An asparagine in the short loop between a strand and a helix marks this site on coenzyme PQQ synthesis protein D (PqqD) from Streptomycetaceae. The binder is a nanobody. Every structure and outcome here is a computer prediction, and none has been tested in the laboratory.

Target sequence: MRYRIATDVVWMADDGEVRLYDAGSGEFQTLNSTAAELWLLVSEGRTVDAVVTETVRRYALEDTAQAAVVARDVRDFLDSLAGQGLLLAADAPAPAPAPGPSA

Starting nanobody: QVQLVESGGGMVQPGGSLRLSCAASGFISVFDAMSWVRRAPGKGPEWVSDIYALGGKTYYADSVKGRFTISRDNAKNTLYLQMNSLKPEDTALYYCVKTGAISGKGSESWGQGTQVTVSS

Co-folded model of the target and the binder:
Amino acid sequence: MRYRIATDVVWMADDGEVRLYDAGSGEFQTLNSTAAELWLLVSEGRTVDAVVTETVRRYALEDTAQAAVVARDVRDFLDSLAGQGLLLAADAPAPAPAPGPSA
Amino acid sequence: QVQLVESGGGMVQPGGSLRLSCAASGFISVFDAMSWVRRAPGKGPEWVSDIYALGGKTYYADSVKGRFTISRDNAKNTLYLQMNSLKPEDTALYYCVKTGAISGKGSESWGQGTQVTVSS
Repeated sequence: MRYRIATDVVWMADDGEVRLYDAGSGEFQTLNSTAAELWLLVSEGRTVDAVVTETVRRYALEDTAQAAVVARDVRDFLDSLAGQGLLLAADAPAPAPAPGPSA
Repeated sequence: QVQLVESGGGMVQPGGSLRLSCAASGFISVFDAMSWVRRAPGKGPEWVSDIYALGGKTYYADSVKGRFTISRDNAKNTLYLQMNSLKPEDTALYYCVKTGAISGKGSESWGQGTQVTVSS
């Protein structure tokens, strides 16, 4: 699964943060330094699983309890951005189609 | 919506120490910023300290640098403020504040505050 940045969102990285303008809503927002890292990983086309793995590697590499918290929070935050319309579910490459029912 | 409950306030002599705790009874993301803010009698809010969970970066007002230490336990959703070498001017109601990782529409969540009184 991966997200893409919504086409109506203009953004720029600035001093470790990300500034967003959502042309659809007319709102300006700022992602703080740690949230900006997630946004940048998404902007590179990474899957949600890859974003989780990289964030755990950066911040929780030897701490299983903290790694679980980070993984949950990455997924929840990305889902929240999607719920706000800032990220959209991207078309993943389709897996091989399951066969339809046969007669 | 998160509820924040501070504890650990009390009365202490100048030069003493206190440790404040802030327990969350809801969800706090590791991407949210957590802060201590204080309000002295007759004054407006004064920022004391910030912490970002990832990376462990901490920031302090000049008036408390070297005396106060902020920390958080992300697994327990708990924020701490260790206050050493307390002075009468540290007397205030101390609030725990959560600020969301995305600002501009972010809402702050505030606790009820815990009173710290430094007097002889």

Numbering runs sequentially along each chain, without an antibody scheme. The asparagine is target N32, and at the start all three binder CDR loops reach it. In CDR1, F31 makes a backbone hydrogen bond with it and nestles among the target's helices, while F27 and V30 lean on target D73. In CDR2, Y52 meets N32 and L54 meets target T34 and Y59. In CDR3, A101 and S103 pair backbone to backbone with target N32 and T30.

Each step mutates the incumbent, the best design so far. Mutated residues always belong to the binder, and their contact partners to the target.

What does Y52N+G100P do, given that Y52 rests on target N32 and G100, in CDR3, has no lasting contact?

Prediction: The pair is predicted to be harmless, and the starting design stays. N52 only grazes target S33 and T34, P100 grazes N32, and S103 loses a hydrogen bond to T30. The tyrosine ring seems dispensable, unless proline offsets its loss.

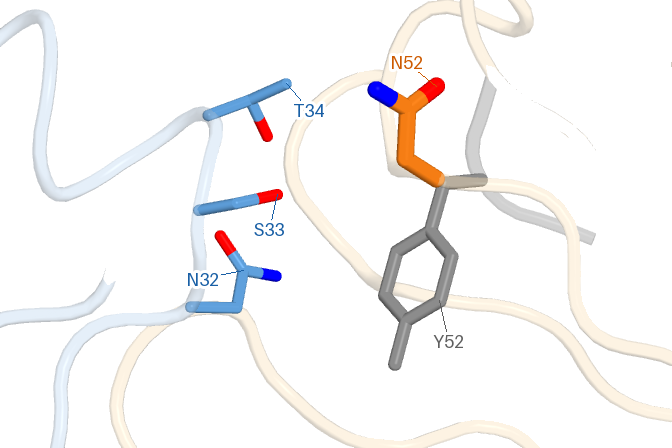
Y52N beside target N32, S33 and T34, with the old side chain gray, the new one orange and target residues blue. Here and below, any dashes link polar atoms that lie close in one sampled model; the text counts only contacts that most of the models share.

In CDR3, I102 lies against target Q29 and L31, while G104 has no steady partner. How does I102L+G104S fare?

Prediction: This is a better predicted binder and becomes the incumbent. L102 keeps the old partners and adds target F77, L81 and L86, while S104 brushes F28 and Q29. Binder F31 gains target T55, though S103 loses a hydrogen bond to T30. Leucine branches farther from the backbone than isoleucine, which may let it reach this hydrophobic patch, but neither mutation is tested alone.

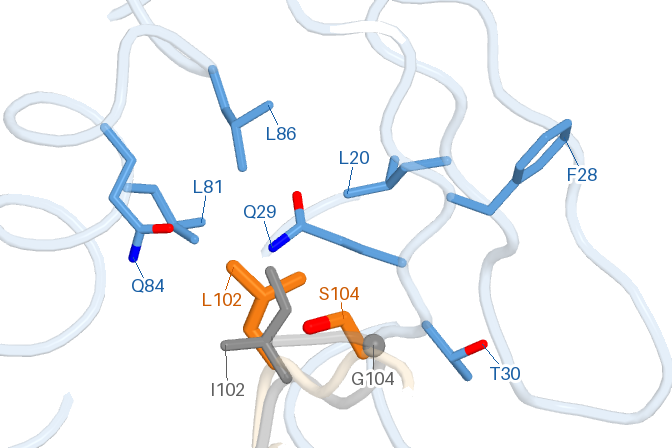
I102L+G104S with target F28, Q29, L81 and L86.

G55 in CDR2 skims target Y59, and G100 now skims N32. What follows from G55D+G100P?

Prediction: The pair is predicted to be helpful, and both mutations carry forward. D55 settles against Y59, P100 still only skims N32, and binder F31 gains a backbone hydrogen bond to target T34. Added packing could be responsible, as could stiffer loops after the loss of two flexible glycines.

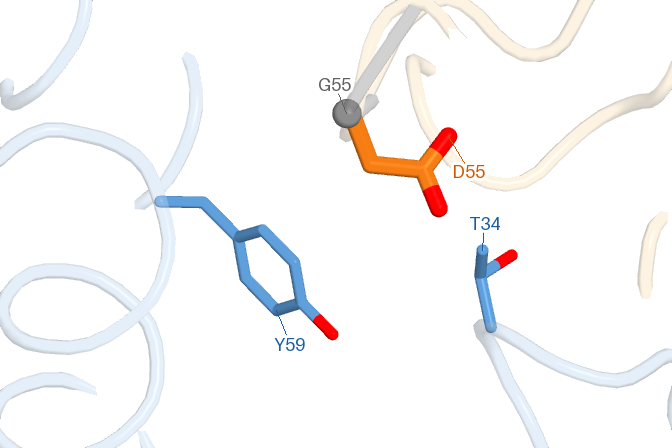
G55D with target T34 and Y59.

What about D55S+L102T, when D55 rests on target Y59 and L102 spans Q29, L31, F77, L81 and L86?

Prediction: A far poorer predicted binder results, and the incumbent stands. T102 retains only L31 and F77, S55 merely grazes T34 and Y59, and F31 loses its bond to T34. Short, polar threonine probably covers the hydrophobic patch badly, though reduced packing at 55 may contribute.

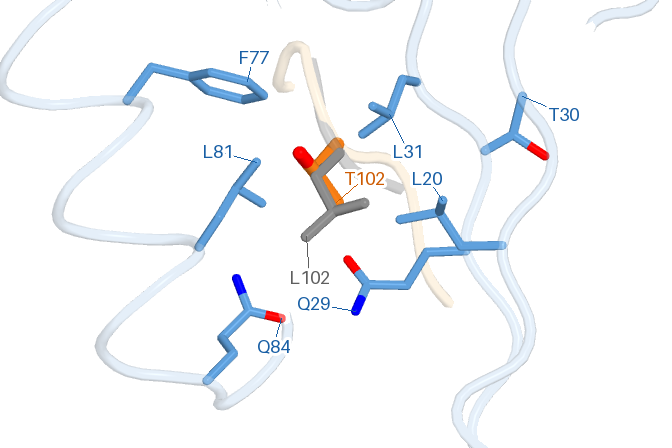
L102T with target Q29, L31, F77 and L81.

L102 fills that same patch, and S104 lightly touches target E27, F28 and Q29. How does L102Y+S104Y compare?

Prediction: It comes out harmless, with no gain, and is not kept. Y102 holds all of leucine's partners, adds target L20 and Q84, and hydrogen bonds to Q29, against which Y104 also lies. The patch apparently has room for a ring, but extra contacts need not improve a design.

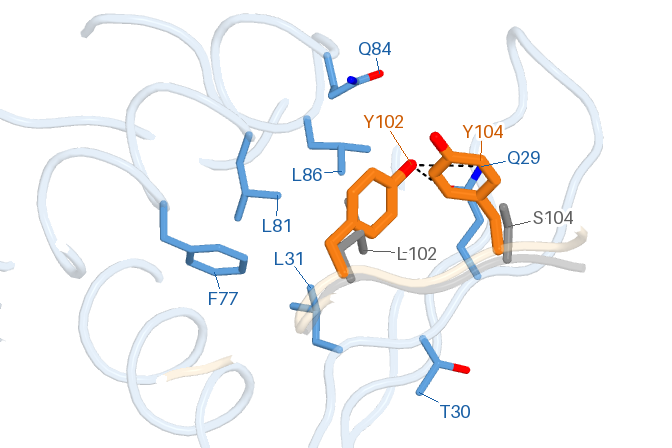
L102Y+S104Y with target Q29, L31, F77 and Q84.

Y52 now lies against target N32 and T34, and L102 reaches as far as L81 and L86. What is the effect of Y52E+L102V?

Prediction: The pair is predicted to be very harmful and is dropped. V102 keeps Q29, L31 and F77 but misses both leucines, E52 just brushes S33, and F31 loses its bond to T34. Valine's shortfall suggests that length matters alongside hydrophobicity, although the new charge at 52 could share the blame.

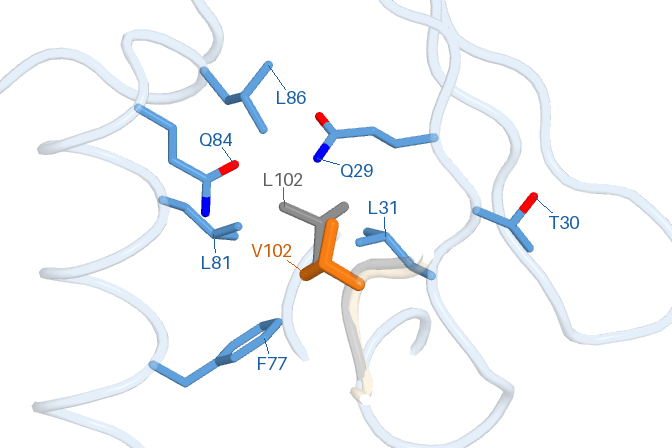
L102V with target L31, F77, L81 and L86.

What happens with A33S+Y52L+K105P? A33 in CDR1 grazes target N32, Y52 contacts N32 and T34, and K105 in CDR3, initially salt-bridged to E27, now has no steady partner.

Prediction: The trio is predicted to be harmless, leaving the incumbent in place. Binder S33, L52 and P105 only graze target N32, S33 and F28, respectively. F31 loses its bond to T34 and L102 its contact with L86, so neither interaction appears essential.

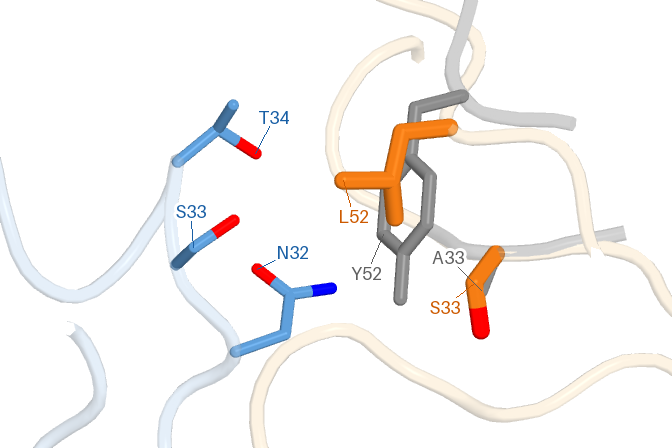
Y52L+A33S with target N32, S33 and T34.

With Y52 still on target N32 and T34, K105 unengaged, and A53 in CDR2 skimming Q66, what does Y52L+A53L+K105P bring?

Prediction: It gives a better predicted binder, the new incumbent. L52 rests on N32, P105 brushes F28, and L53 has no lasting contact. F27 loosens from target D73, F31 loses its bond to T34, and L102 leaves L86. The contacts do not explain the gain. Compared with the previous step, it could reflect adding A53L or omitting A33S, perhaps through loop shape.

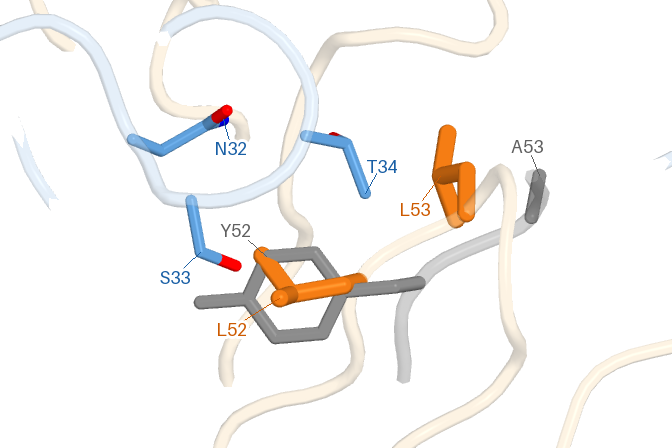
Y52L+A53L with target N32, S33 and T34.

A101 pairs its backbone with target N32 and touches F77, while S104 skims F28 and Q29. How does A101T+S104F turn out?

Prediction: This much poorer predicted binder is set aside. T101 contacts A35 and F77 but loses the backbone pairing, F104 lies on Q29, and L102 comes away from F77 and L81. A branched residue at 101 may pry the loop off the target, though an effect of F104 cannot be excluded.

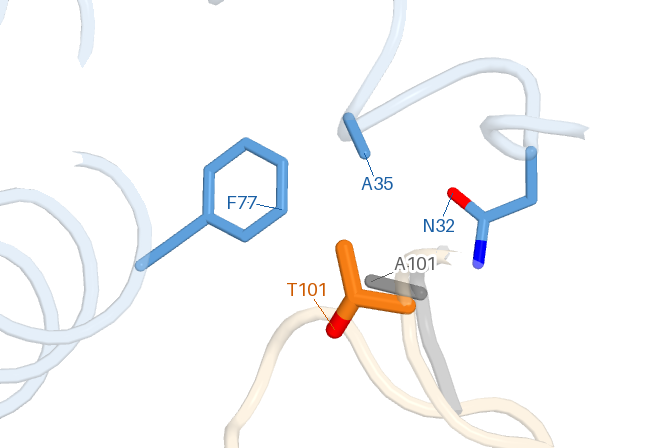
A101T with target N32, A35 and F77.

What does F27Y+F31L do to CDR1, where F27 grazes target D73 and F31 bonds to N32 while touching T34, L38, T55, D73 and V74?

Prediction: The change is predicted to be harmless and is not adopted. L31 keeps the backbone bond and touches target L38 and F77. Y27 lies against R72 and D73, hydrogen bonding to both, and binder V30 and L54 gain target V70. These additions may compensate for the smaller side chain at 31.

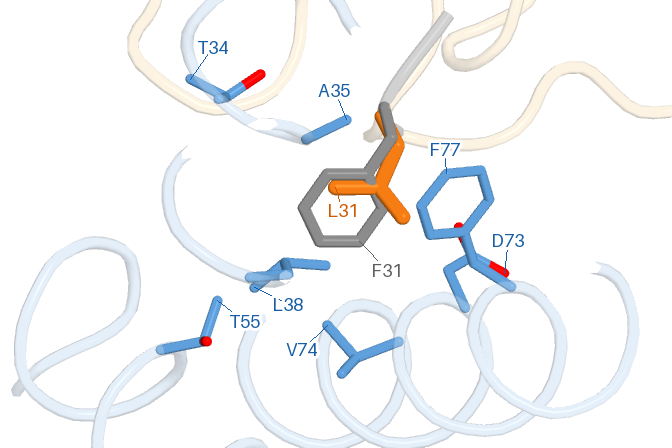
F31L with target T34, L38, T55, V74 and F77.

I28 in CDR1 has no regular partner, and L52 sits on target N32. What comes of I28L+L52W?

Prediction: The pair is predicted to be harmful, so the incumbent remains. W52 still sits on N32, L28 brushes D73, and L102 regains L86. Tryptophan may be too bulky, but the contacts offer no clear cause.

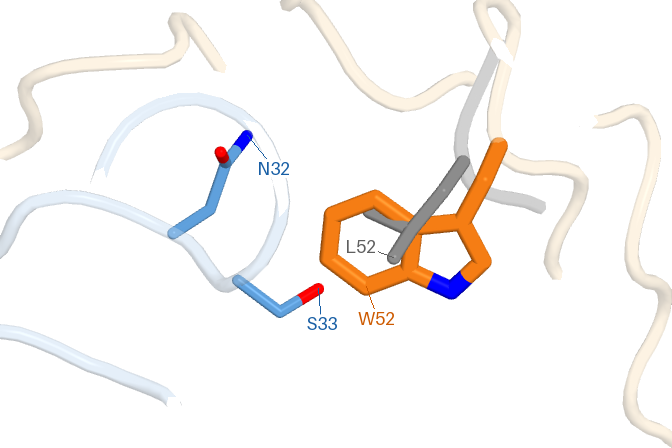
L52W with target N32 and S33.

How does S29D+L54V+S103I fare, when S29 in CDR1 skims target D73, L54 rests on T34 and Y59, and S103 pairs with the T30 backbone?

Prediction: It is a far poorer predicted binder and is discarded. D29 presses against D73, bringing two negative charges together. V54 keeps its partners and adds a backbone bond to Q66, I103 keeps the pairing and leans on T30, and L102 regains L86. With so much preserved, charge repulsion is the likeliest explanation.

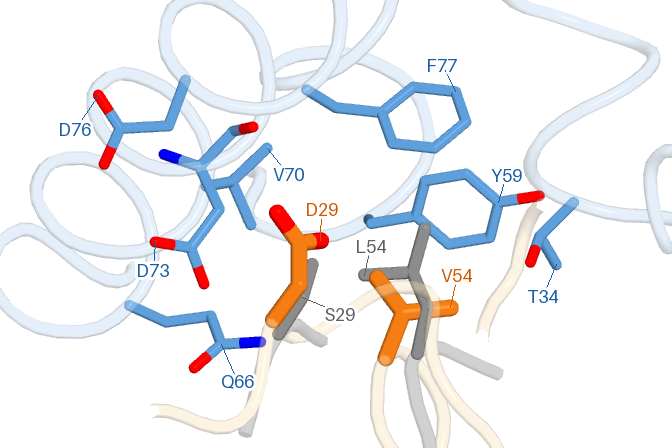
L54V+S29D with target T34, Y59, Q66 and D73.

And S29D+L102T, starting from S29 near target D73 and L102 on Q29, L31, F77 and L81?

Prediction: Predicted to be very harmful, this pair is also dropped. D29 again crowds D73, and T102 loses F77 and L81. Each mutation has already appeared in a large setback, so repulsion and lost hydrophobic packing are both plausible.

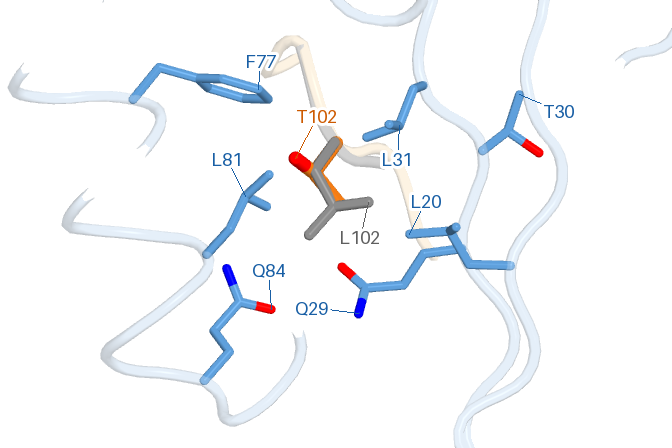
L102T with target Q29, L31, F77 and L81.

A33 grazes target N32, D55 lies on Y59, and S104 brushes F28 and Q29. What does A33G+D55F+S104R yield?

Prediction: It yields a much poorer predicted binder, and the incumbent holds. Yet F55 spreads over target S33, T34, E37 and Y59, R104 forms a salt bridge with E27 and touches Q29, and F31 regains its bond to T34. G33 still grazes N32. These contacts leave the decline unexplained, although glycine might loosen CDR1.

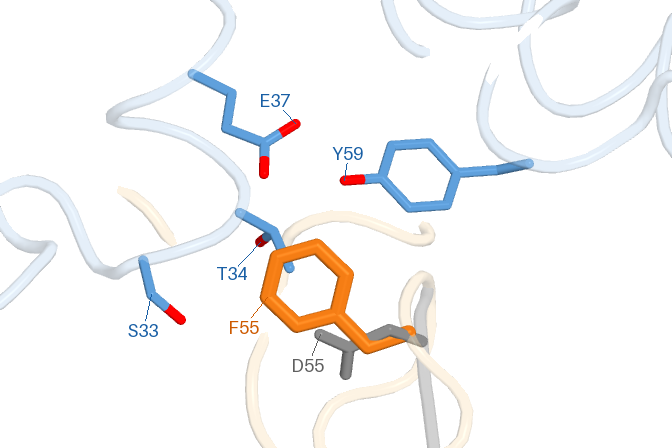
D55F with target S33, T34, E37 and Y59.

What is the result of L54N+A101I, given L54 on target T34 and Y59, and A101 bonded to N32 beside F77?

Prediction: The pair is predicted to be severely harmful and is not kept. The binder cannot be placed reliably, so its new contacts are unknown. Crowding at 101 would fit the threonine result, but polar asparagine at 54 may also give up useful packing.

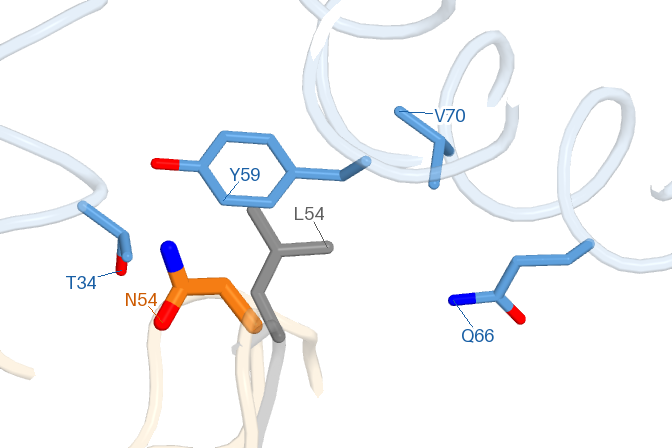
L54N, overlaid on the earlier design's pose, with target T34, Y59, Q66 and V70.

A33 skims target N32, L52 rests on it, and L102 covers Q29, L31, F77 and L81. Where does A33S+L52D+L102N lead?

Prediction: It leads to a poorer predicted binder, which is left behind. Binder S33 still skims N32, but D52 has no steady contact. N102 hydrogen bonds to Q29 and keeps F77 and L81 while losing L31. A polar bond probably does not repay the removal of two leucines from the interface.

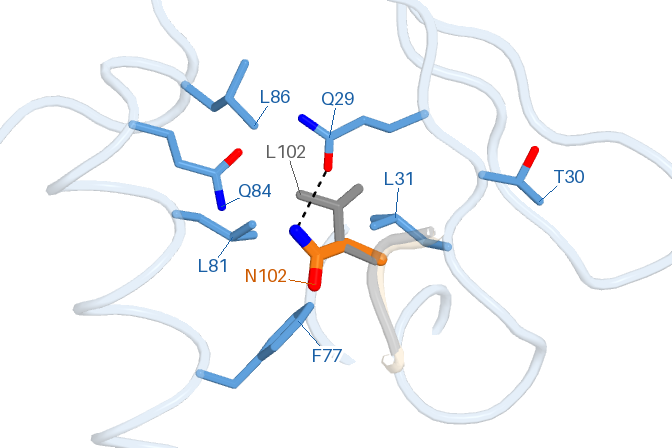
L102N with target Q29, L31, F77 and L81.

What about F27M+S103D, where F27 only brushes target D73 and S103 pairs with the T30 backbone?

Prediction: Together they are predicted to be harmless, and the incumbent is unchanged. M27 has no lasting contact, D103 preserves the pairing, and S104 gains a hydrogen bond to Q29. Position 103 seems to work through its backbone, which serine, isoleucine and aspartate all supply.

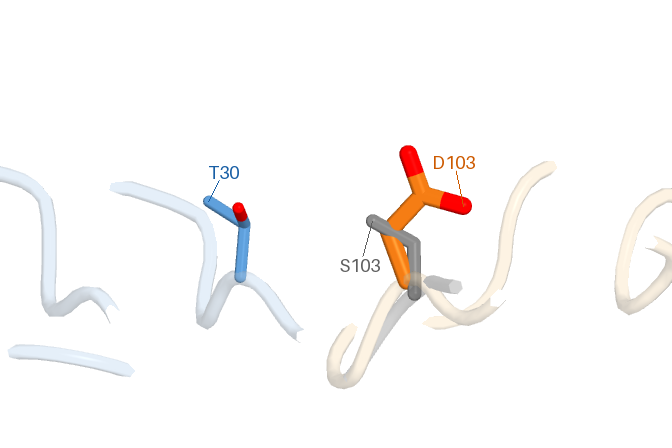
S103D with target T30.

F31 bonds to target N32 amid T34, L38, T55, D73 and V74, and L102 meets Q29, L31, F77 and L81. With S103 paired to T30, how does F31H+L102Q+S103I do?

Prediction: The trio is predicted to be very harmful and is not adopted. H31 keeps its backbone bond but loses T55 and D73. Q102 loses L81 while hydrogen bonding to Q29 and Q84, I103 stays paired and leans on T30, and S29 gains a bond to D73. Making two hydrophobic anchors polar likely costs more than the new bonds return.

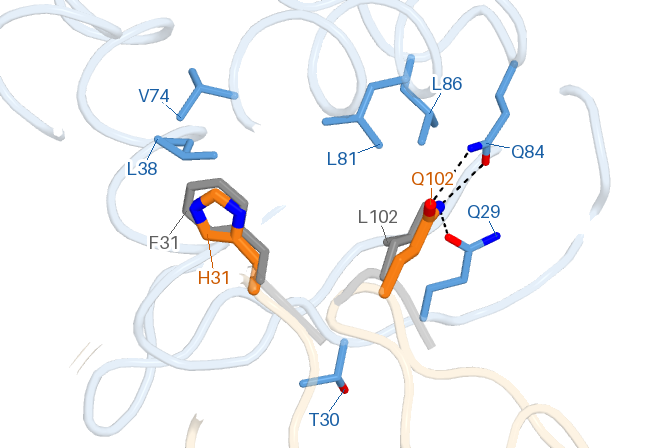
F31H+L102Q with target Q29, L38, V74, L81 and Q84.

The best design overall is the incumbent established by Y52L+A53L+K105P, which also carries I102L+G104S and G55D+G100P. It is a far better predicted binder than the start, and its interface is modelled with confidence.

Final nanobody: QVQLVESGGGMVQPGGSLRLSCAASGFISVFDAMSWVRRAPGKGPEWVSDILLLDGKTYYADSVKGRFTISRDNAKNTLYLQMNSLKPEDTALYYCVKTPALSSPGSESWGQGTQVTVSS

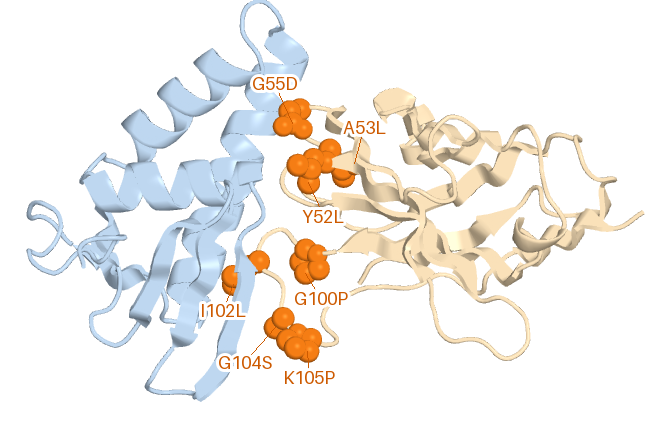
The whole final complex, with the target pale blue, the binder pale orange and side chains that differ from the start as orange spheres.

Because every step combines mutations, preferences at single positions are inferences. The predictions favor a binder whose backbone bonds to the target: A101 and F31 to target N32, S103 to T30, and V30 to D73. They favor a small alanine at binder position 101 and a long hydrophobic side chain at 102 that reaches target L31, F77 and L81. Leucine serves there, and tyrosine is tolerated.

Binder position 31 suits a hydrophobic residue between the target's helices, either phenylalanine or, alongside F27Y, leucine. In CDR2, the favored arrangement has L52 on target N32, L54 on T34 and Y59, and D55 on Y59. Binder L53, P100, S104 and P105 accompany predicted gains while hardly touching the target, and position 27 accepts some variety.

The predictions disfavor branched residues at 101, short or small polar ones at 102, and glutamine there combined with histidine at 31. They also weigh against acids or tryptophan at 52, and against a negative charge at 29 beside target D73. Extra hydrogen bonds or a salt bridge are no assurance of better predicted binding, so the backbone pairing and hydrophobic fit are the features to protect.